User: The target is a bacterial response regulator receiver protein, and the binder is an 89-residue miniprotein.

Target sequence: MIRVVPAEDQGMVLGAFAALLDLQPNVQVVATTTTGDAALAAVREHRPDVLVTDIEMPGRTGLDVAVALRERGWL
Starting binder, the first parent sequence: MRHVIFIDKKLIAELAKDYDLSKPDDVAAFQRDVAENTLLAIENRESKKSLPGYSDDVVGEFIYRSINGTRYLAAIDKNGNIYTQEIKQ

Predicted structure:
């Protein structure tokens, strides 16, 4: 079971996207988020296997989130 | 192993070109296509170590599709440099 958190600030993809991922028998969406700060909090809380994130989000970008996770040793 | 998979807006724009998003059926197909490309990246998340230019500075990855349908796994480092490899499917 691959536990996934999506983070995406555009409603068109995230609404159906999380559901489509969760349909896969080996994937579980454990939370959904719409900002980089929420993504970091969800990773800390849910300890997922994969963060799926938009690269460019308002405020803290997906790249910034990924760098922060590397610095914290998550990656 | 823990991984970051990126949803790149450039990739989304390329995928969207195959759809008429004023049509609900095309919106559903587009969303499914985005999800399928993301699942491919998740399934191949362990392959990034074989990418040209891979380093421990890699912080995430994404999948994209060229005009001829060839799919690529790309790794992105902390400075935004991109390293790519063709996905055999």
């Amino acid at each position: 079971m691959i536990r996934v958190v999506p983070a995406e600030d555009q409603g068109m993809v995230l609404g159906a996207f999380a559901a489509l991922l969760d349909l896969q028998p080996n994937v579980q969406v454990v939370a959904t988020t719409t900002t980089g700060d929420a993504a970091l909090a969800a990773v800390r809380e849910h300890r997922p296997d994969v963060l799926v994130t938009d690269i460019e989000m308002p405020g803290r970008t997906g790249l910034d989130v990924a760098v922060a996770l590397r610095e914290r040793g998550w990656l | 192993m823990r991984h970051v998979i990126f949803i790149d807006k450039k990739l989304i724009a390329e995928l969207a070109k195959d759809y008429d998003l004023s049509k609900p059926d095309d919106v559903a197909a587009f969303q499914r296509d985005v999800a399928e490309n993301t699942l491919l990246a998740i399934e191949n998340r362990e392959s990034k170590k074989s990418l040209p230019g891979y380093s421990d500075d890699v912080v995430g990855e994404f999948i994209y599709r060229s005009i001829n349908g060839t799919r690529y796994l790309a790794a992105i480092d902390k400075n935004g440099n991109i390293y790519t490899q063709e996905i055999k499917q």

Structures and outcomes alike are computed: each complex is a predicted model, judged at its binding interface, and nothing here is measured.

The first candidate carries F6Y/I7M/T38N. In the parent sequence, Phe6 and Ile7 sit on the binder's first strand. Phe6 lies against the target's Thr53, Ile55, Gly62, Leu63 and Ala66. Ile7 touches the target's Phe17, Val52 and Thr53, and its backbone pairs with Thr53 and Ile55. Thr38, on the binder's second helix, meets the target's Phe17, Leu21 and Val52. What do the three replacements do together?

Advisor: The candidate underperforms the parent sequence by a wide margin in silico, and the parent stays. The model no longer settles on a dependable placement for the binder, so there are no new contacts to read. One plausible reason is that Tyr6 and Asn38 bring polar groups to largely greasy surroundings, but the trial can't say which replacement does the harm.

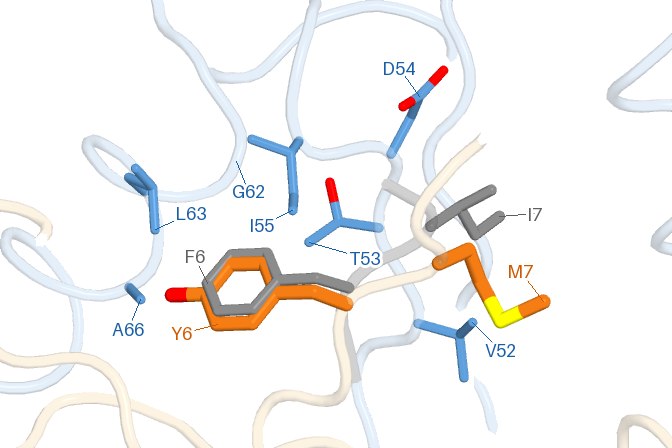
Close-up of F6Y and I7M, with the old side chains in gray, the new ones in orange and target residues including Phe6's neighbors Ile55, Leu63 and Ala66 in blue. Only one of the repeated predictions is pictured each time, with dashes for its possible hydrogen bonds; the discussion ignores those that don't recur across predictions.

User: Next is E46D, on the binder's third helix. Glu46 has no lasting contact with the target. Does shortening it matter?

Advisor: Hardly: the candidate performs on par with the parent sequence in silico, so the parent is kept. Asp46 finds no target contact either. Elsewhere, the binder's Lys9 now forms a salt bridge with the target's Asp9. The near-tie probably reflects how little changes, since the charge is the same and the site lies off the interface.

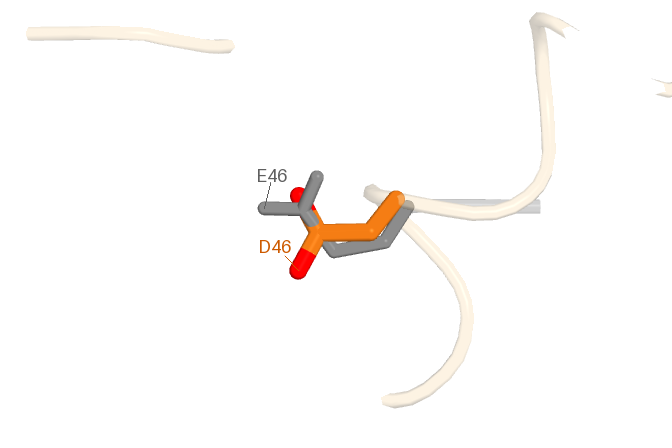
Close-up of E46D, where no target residue is near enough to be drawn.

User: Then M1Q/R2N, in the loop before the first strand. Met1 only grazes the target's Asp49, while Arg2 rests against the target's Trp74.

Advisor: This candidate outperforms its parent in silico and becomes the new parent sequence. Asn2 still touches Trp74, and its side chain now also hydrogen-bonds to that residue's backbone. Gln1 makes only slight contact, with Asp49 and Leu75. A short polar side chain seems to suit the spot beside Trp74, though the two replacements aren't separated.

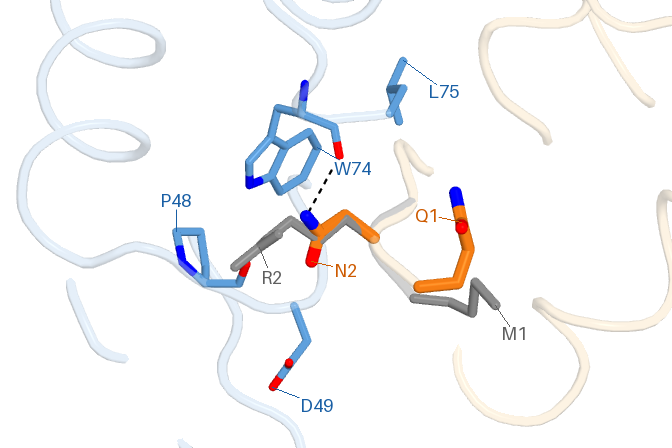
Close-up of M1Q and R2N beside the target's Pro48, Asp49, Trp74 and Leu75.

User: On that new parent, consider Q31V/D56Y. The side chain of Gln31, on the second helix, hydrogen-bonds to the backbone of the target's Met12 and touches Ala16. Asp56 is in a loop, where its backbone hydrogen-bonds to the target's Arg70.

Advisor: The candidate underperforms in silico, clearly but not drastically, and is dropped. Val31 keeps Ala16 but loses the hydrogen bond, as a side chain with no polar group must. Tyr56 keeps its backbone bond to Arg70, and the binder's Ile76 gains contact with the target's Ile55. The lost polar contact at position 31 may explain the drop, but D56Y can't be cleared.

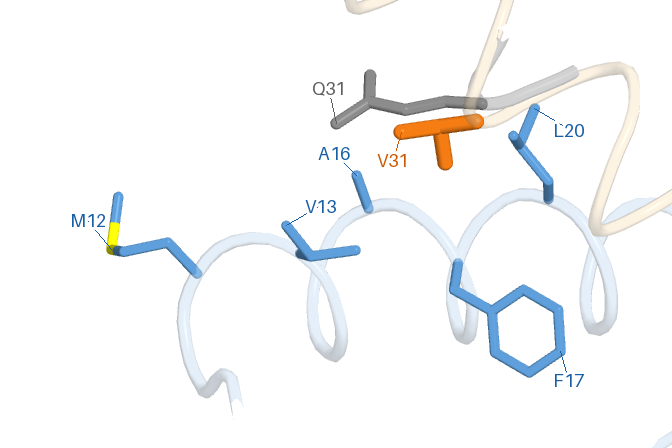
Close-up of Q31V near the target's Met12, Val13, Ala16, Phe17 and Leu20.

User: Now a single replacement, I5W. Ile5 is on the first strand, touching the target's Val50 and Val52 while its backbone pairs with Leu51 and Thr53. Can a large aromatic ring take its place?

Advisor: Not according to the model. The candidate underperforms by a wide margin in silico, the predicted placement becomes unreliable, and the parent sequence remains. Trp is greasy like Ile but far bulkier, so lack of room is the likelier problem.

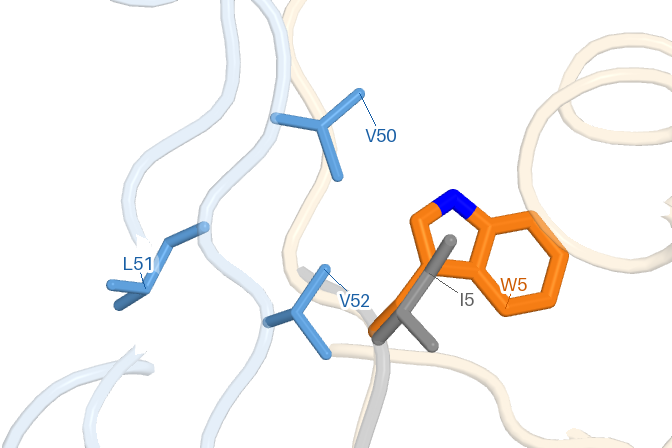
Close-up of I5W against the target's Val50, Leu51 and Val52.

User: What about N2D/K9A? Asn2 has its contacts with Trp74. Lys9, at the start of the first helix, forms a salt bridge with the target's Asp9, and its side chain hydrogen-bonds to the backbone of Glu56.

Advisor: In silico this candidate falls far short of the parent sequence, which is retained. No trustworthy placement is left to inspect. K9A removes a positive charge facing an acidic residue, while N2D adds a negative one. Either could weaken the predicted binding, and the trial doesn't tell them apart.

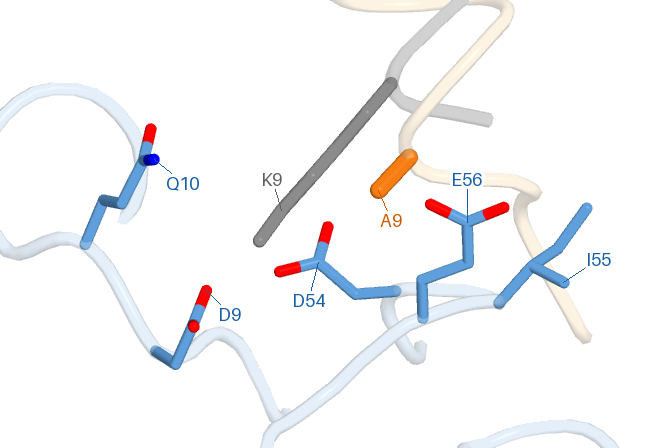
Close-up of K9A, laid onto the parent's pose, with the target's Asp9, Gln10, Asp54, Ile55 and Glu56.

User: L11P/D18E/F62Y is next. Leu11 and Asp18 are on the first helix and Phe62 is on the second strand. None has a steady contact with the target.

Advisor: Even so, the candidate outperforms by a wide margin in silico and becomes the parent sequence. Tyr62 now rests against the target's Ile55, as does the binder's Ile76. Lys9 gains a salt bridge with Asp54 but gives up its bond to Glu56, Gln31 leaves Ala16, and Val59 leaves Val67. Pro11 and Glu18 still touch nothing on the target. The added attraction between Lys9 and Asp54 may contribute, but credit can't be divided among the three replacements here.

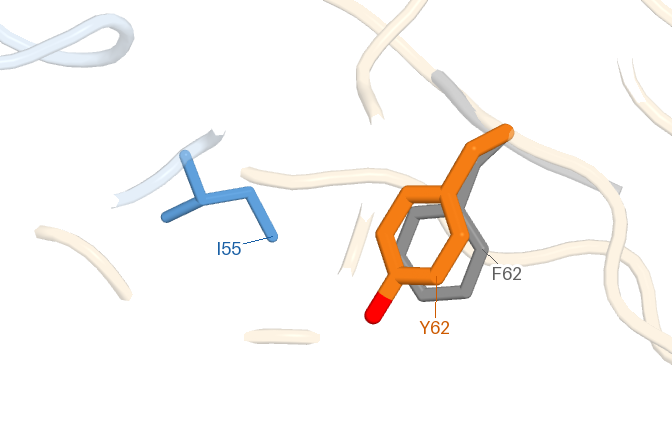
Close-up of F62Y beside the target's Ile55.

User: From that parent, try I42S/D57Y/I76Y. Ile42, on the second helix, touches the target's Ile2, Val50 and Val52. Asp57, in a loop, just brushes Arg70. Ile76, on the third strand, meets Ile55.

Advisor: The candidate underperforms by a wide margin in silico, so the parent sequence carries on. Its predicted placement can't be relied on. Ser42 would put a small polar side chain where a greasy one met greasy neighbors, a likely cost, though the other two replacements may share the blame.

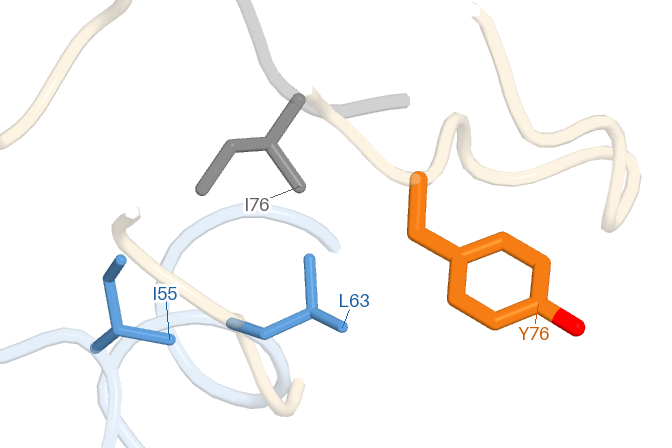
Close-up of I76Y, laid onto the parent's pose, near the target's Ile55 and Leu63.

User: F6R comes alone. Phe6 still lies against the target's Thr53, Ile55, Leu63 and Ala66. How does a charged side chain do there?

Advisor: It underperforms in silico, again by a wide margin, and the parent sequence stays. The model finds no dependable pose. With only one replacement, the result does belong to position 6: burying Arg's charge among mostly greasy residues is probably costly.

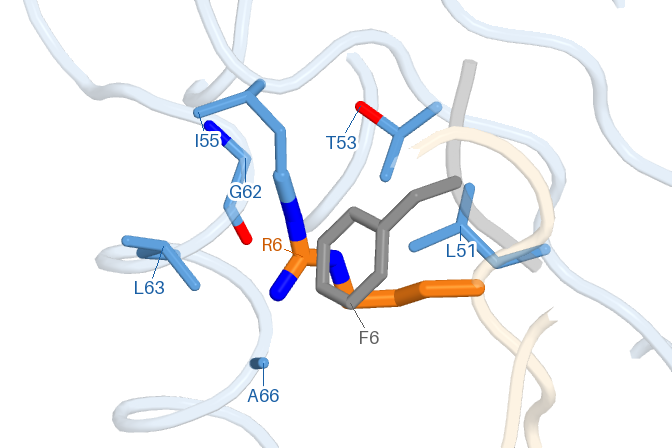
Close-up of F6R among the target's Leu51, Thr53, Ile55, Gly62, Leu63 and Ala66.

User: And I7T, next door? Ile7 touches the target's Phe17, Val52 and Thr53, with backbone pairing to Thr53 and Ile55.

Advisor: This one outperforms in silico, and Thr7 enters the parent sequence. The backbone pairing survives. The greasy contacts go, and Thr7's side chain instead hydrogen-bonds to Asp54, to both its side chain and its backbone. A small polar residue beside an acidic one is a sensible match, and here the gain belongs to a single replacement.

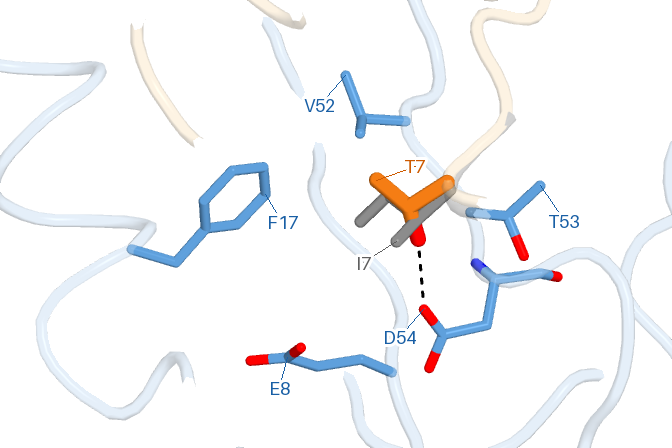
Close-up of I7T with the target's Glu8, Phe17, Val52, Thr53 and Asp54.

User: With Thr7 in place, take N2F/I5M. Asn2 is bonded to the backbone of Trp74 and touches its side chain. Ile5 now contacts the target's Val50 and pairs through its backbone with Leu51 and Thr53.

Advisor: The candidate underperforms the parent sequence by a wide margin in silico and is set aside, despite many contacts. Phe2 spreads over the target's Val43, Pro48, Asp49, Val50, Leu51, Leu69, Trp74 and Leu75. Met5 keeps the pairing and reaches Val52 as well. What disappears is Asn2's hydrogen bond and Thr7's backbone pairing with Ile55. Those losses may matter, but the contacts don't fully explain so large a drop.

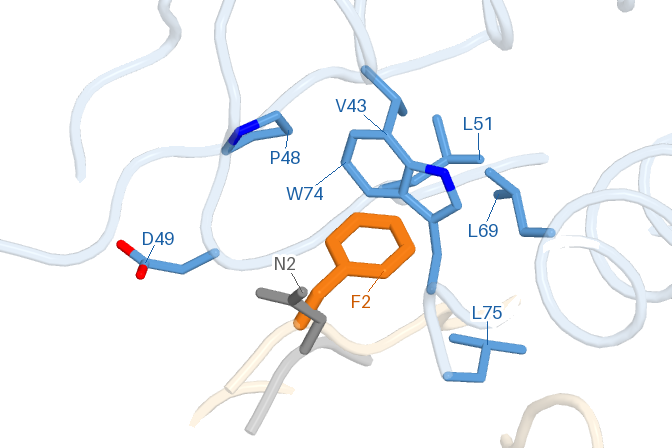
Close-up of N2F over target residues including Val43, Pro48, Leu51, Leu69 and Trp74.

User: Then T7H/Q31M. Thr7 has its bonds to Asp54 and its backbone pairing, while Gln31's side chain hydrogen-bonds to the backbone of the target's Val13.

Advisor: In silico the candidate is far behind the parent sequence, which holds. His7 keeps the pairing and touches Phe17 and Val52, but loses the bonds to Asp54. Met31 swaps its hydrogen bond for contact with Phe17. Lys9 also loses its salt bridge with Asp54, and Thr38 its contact with Leu21. Trading polar contacts for greasy ones looks unfavorable here, with the blame shared.

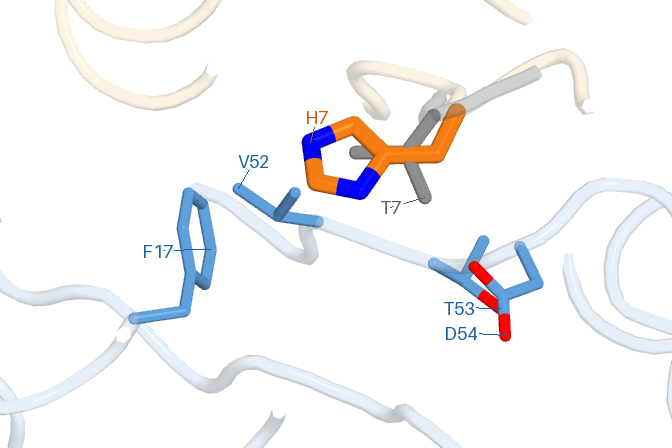
Close-up of T7H with the target's Phe17, Val52, Thr53 and Asp54.

User: Consider F6V/T7I/E43Q. Phe6 sits in its greasy patch, Thr7 is bonded to Asp54, and Glu43, on the second helix, hydrogen-bonds to the target's Asn26.

Advisor: The candidate underperforms by a wide margin in silico, and the parent sequence remains. No reliable placement emerges. Val6 is greasy but much smaller than Phe, and Ile7 can't hydrogen-bond to Asp54 through its side chain. Either could contribute, as could Gln43.

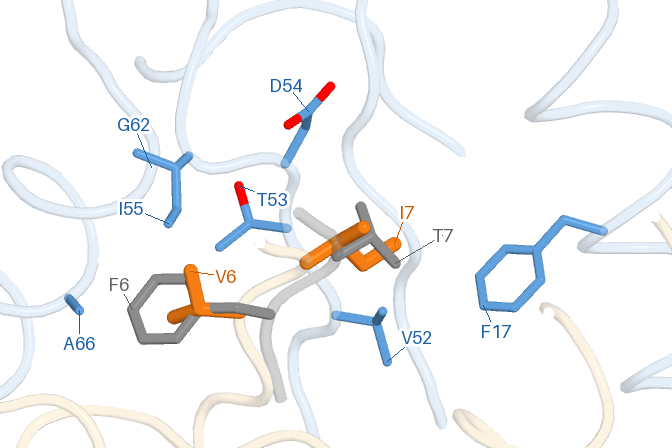
Close-up of F6V and T7I near target residues including Phe17, Asp54, Ile55 and Ala66.

User: Y62F takes position 62 back to its original residue. Tyr62 rests against Ile55. Is the hydroxyl needed?

Advisor: In this background, apparently so: the candidate underperforms by a wide margin in silico, and Tyr62 stays in the parent sequence. Phe62 has no steady target contact. Val59 regains Val67, but Thr7 loses its backbone pairing with Ile55. The two side chains differ only by a polar hydroxyl, so that group seems to matter, although the contacts don't show how.

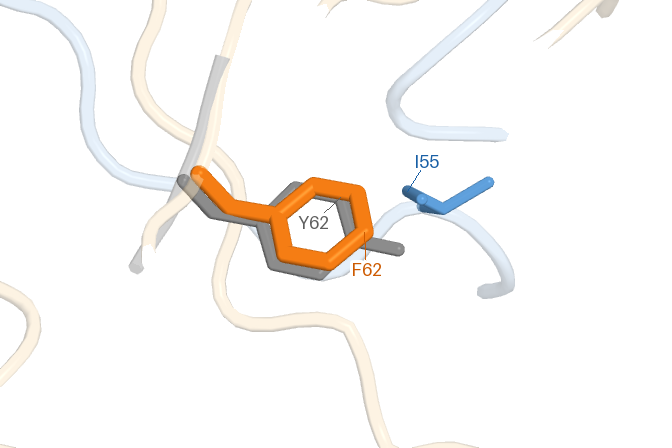
Close-up of Y62F beside the target's Ile55.

User: Now T7L/V59Y. Thr7 has its Asp54 bonds, and Val59, on the second strand, touches the target's Ala66.

Advisor: The candidate underperforms by a wide margin in silico, leaving the parent sequence in place. Contacts multiply: Leu7 meets Phe17, Val52 and Thr53 and keeps its backbone pairing, while Tyr59 reaches Ala66, Val67, Arg70 and Leu75. Ile5 adds Val52, and Phe6 adds Gly62. Yet Thr7's bonds to Asp54 vanish, Lys9 moves off Asp54, and Tyr62 leaves Ile55. Losing the polar match at Asp54 may outweigh the extra greasy contact.

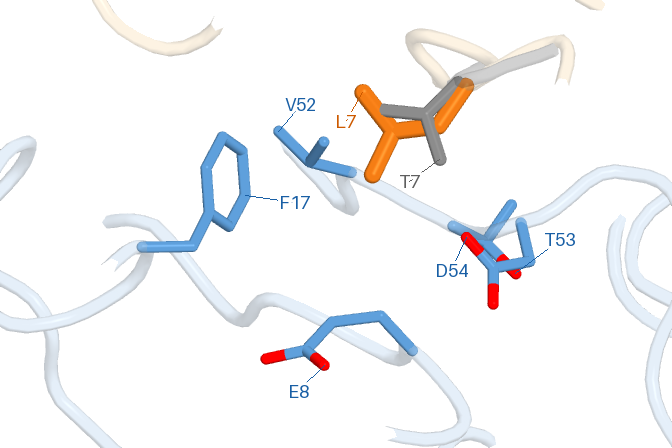
Close-up of T7L with the target's Glu8, Phe17, Val52, Thr53 and Asp54.

User: R45I/D57W replaces two residues at the edge. Arg45, on the third helix, skims the target's Ile2 and Val50, and Asp57 brushes Arg70.

Advisor: Slight as those contacts are, the candidate underperforms by a wide margin in silico and isn't carried forward. Neither Ile45 nor Trp57 holds a target contact. Lys9 loses its salt bridge with Asp9 and its contact with Asp54, and Thr7 swaps its pairing with Ile55 for a side-chain bond to Thr53's backbone. Two new contacts, Glu46 with Ile2 and Ser55's backbone with Arg70, don't compensate. D57W removes a negative charge near Arg70, which may hurt, but R45I could be equally responsible.

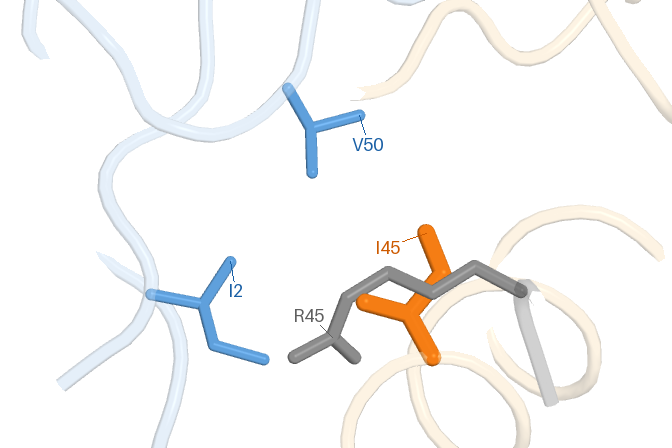
Close-up of R45I near the target's Ile2 and Val50.

User: A35P/L39I falls on the second helix. Ala35 touches the target's Phe17 and Leu20, and Leu39 touches Leu21 and Gln24.

Advisor: The candidate underperforms in silico by a wide margin, so the parent sequence is unchanged. The binder's predicted placement is lost. Pro is a poor fit inside a helix, which makes A35P the likelier culprit, but L39I isn't tested by itself.

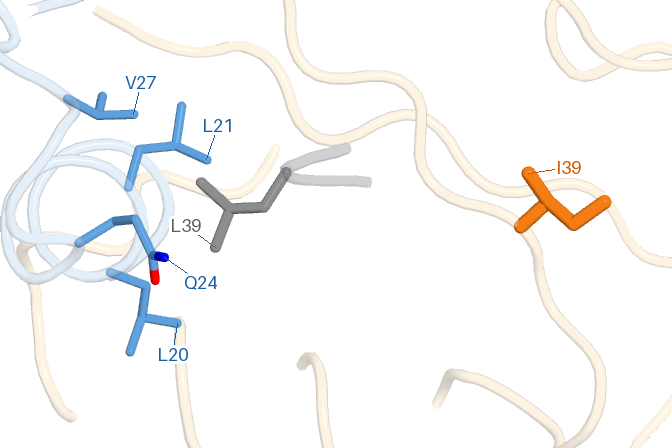
Close-up of L39I, laid onto the parent's pose, with the target's Leu20, Leu21, Gln24 and Val27.

User: How about Q1R/F6Y? Gln1 barely reaches Asp49, and Phe6 has its usual greasy neighbors.

Advisor: It underperforms by a wide margin in silico, and the parent sequence is kept. There is no dependable pose. Arg1 would bring a positive charge toward Asp49, which sounds helpful, so Tyr6's added hydroxyl in a greasy patch is the likelier problem. That remains a guess while the two are combined.

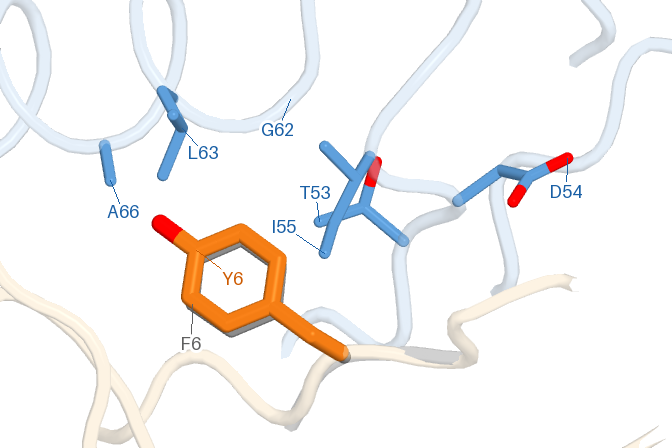
Close-up of F6Y among the target's Thr53, Asp54, Ile55, Gly62, Leu63 and Ala66.

User: And V4F? Val4, on the first strand, touches the target's Leu51, Ala66 and Leu75.

Advisor: This single replacement also underperforms by a wide margin in silico, and the parent sequence stands. The model can't place the binder with confidence. Phe is as greasy as Val but much larger, so size is the probable obstacle.

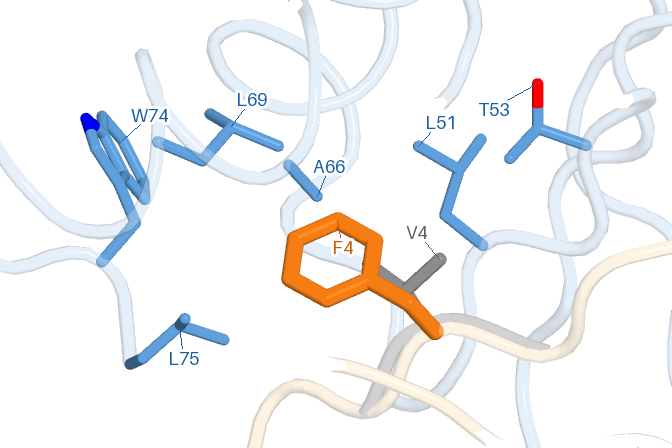
Close-up of V4F near the target's Leu51, Thr53, Ala66, Leu69, Trp74 and Leu75.

User: Which sequence is best overall, and how does it compare with the start?

Advisor: The best is the parent sequence that gained Thr7. It differs from the start by M1Q/R2N/I7T/L11P/D18E/F62Y and outperforms it by a wide margin in silico.

Final binder: QNHVIFTDKKPIAELAKEYDLSKPDDVAAFQRDVAENTLLAIENRESKKSLPGYSDDVVGEYIYRSINGTRYLAAIDKNGNIYTQEIKQ

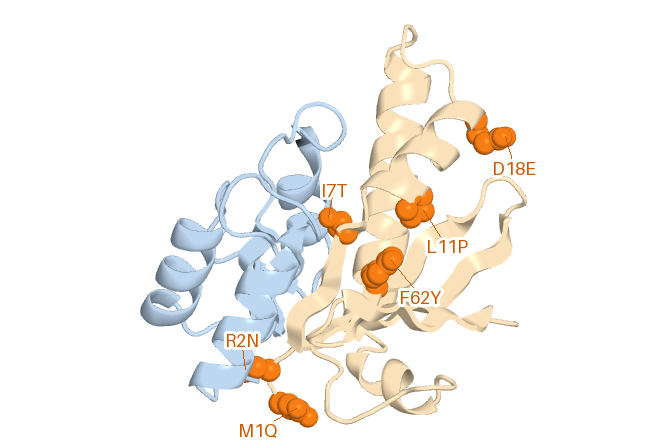
The whole final complex, with the target in pale blue, the binder in pale orange and the side chains that differ from the start as orange spheres.

User: So what does this target want from a binder?

Advisor: The predictions favor a first strand that pairs with the target's strand from Asp49 to Ile55, with a particular side chain at each step. Position 2 favors Asn, bonded to Trp74's backbone; Asp and Phe both fare badly there, though always in company. Positions 4 and 5 favor Val and Ile, and the lone swaps to Phe and Trp warn against bulk. Position 6 favors Phe: Arg fails alone, while Tyr and Val fail only in combinations. Position 7 favors Thr, which can bond to Asp54. Ile is weaker in a direct comparison, and Met, His and Leu do poorly alongside other replacements.

Lys9 suits the acidic pair Asp9 and Asp54, though its removal is tested only together with N2D. On the second strand, Tyr62 is favored over Phe.

The second helix lies along Phe17, Leu20, Leu21 and Gln24 with Ala35, Thr38 and Leu39, and Ile42 covers Ile2 and Val50. Gln31 and Glu43 add polar contacts at Val13 and Asn26. Changes here all lose, but never in isolation, so these preferences are less certain.

What to avoid, then, is charge in the greasy patch around Phe6, large side chains at positions 4 and 5, and, more tentatively, Pro within the second helix. More contact isn't automatically better: Phe2 and Leu7 both add greasy contacts in candidates that lose polar ones, and both candidates fall far behind.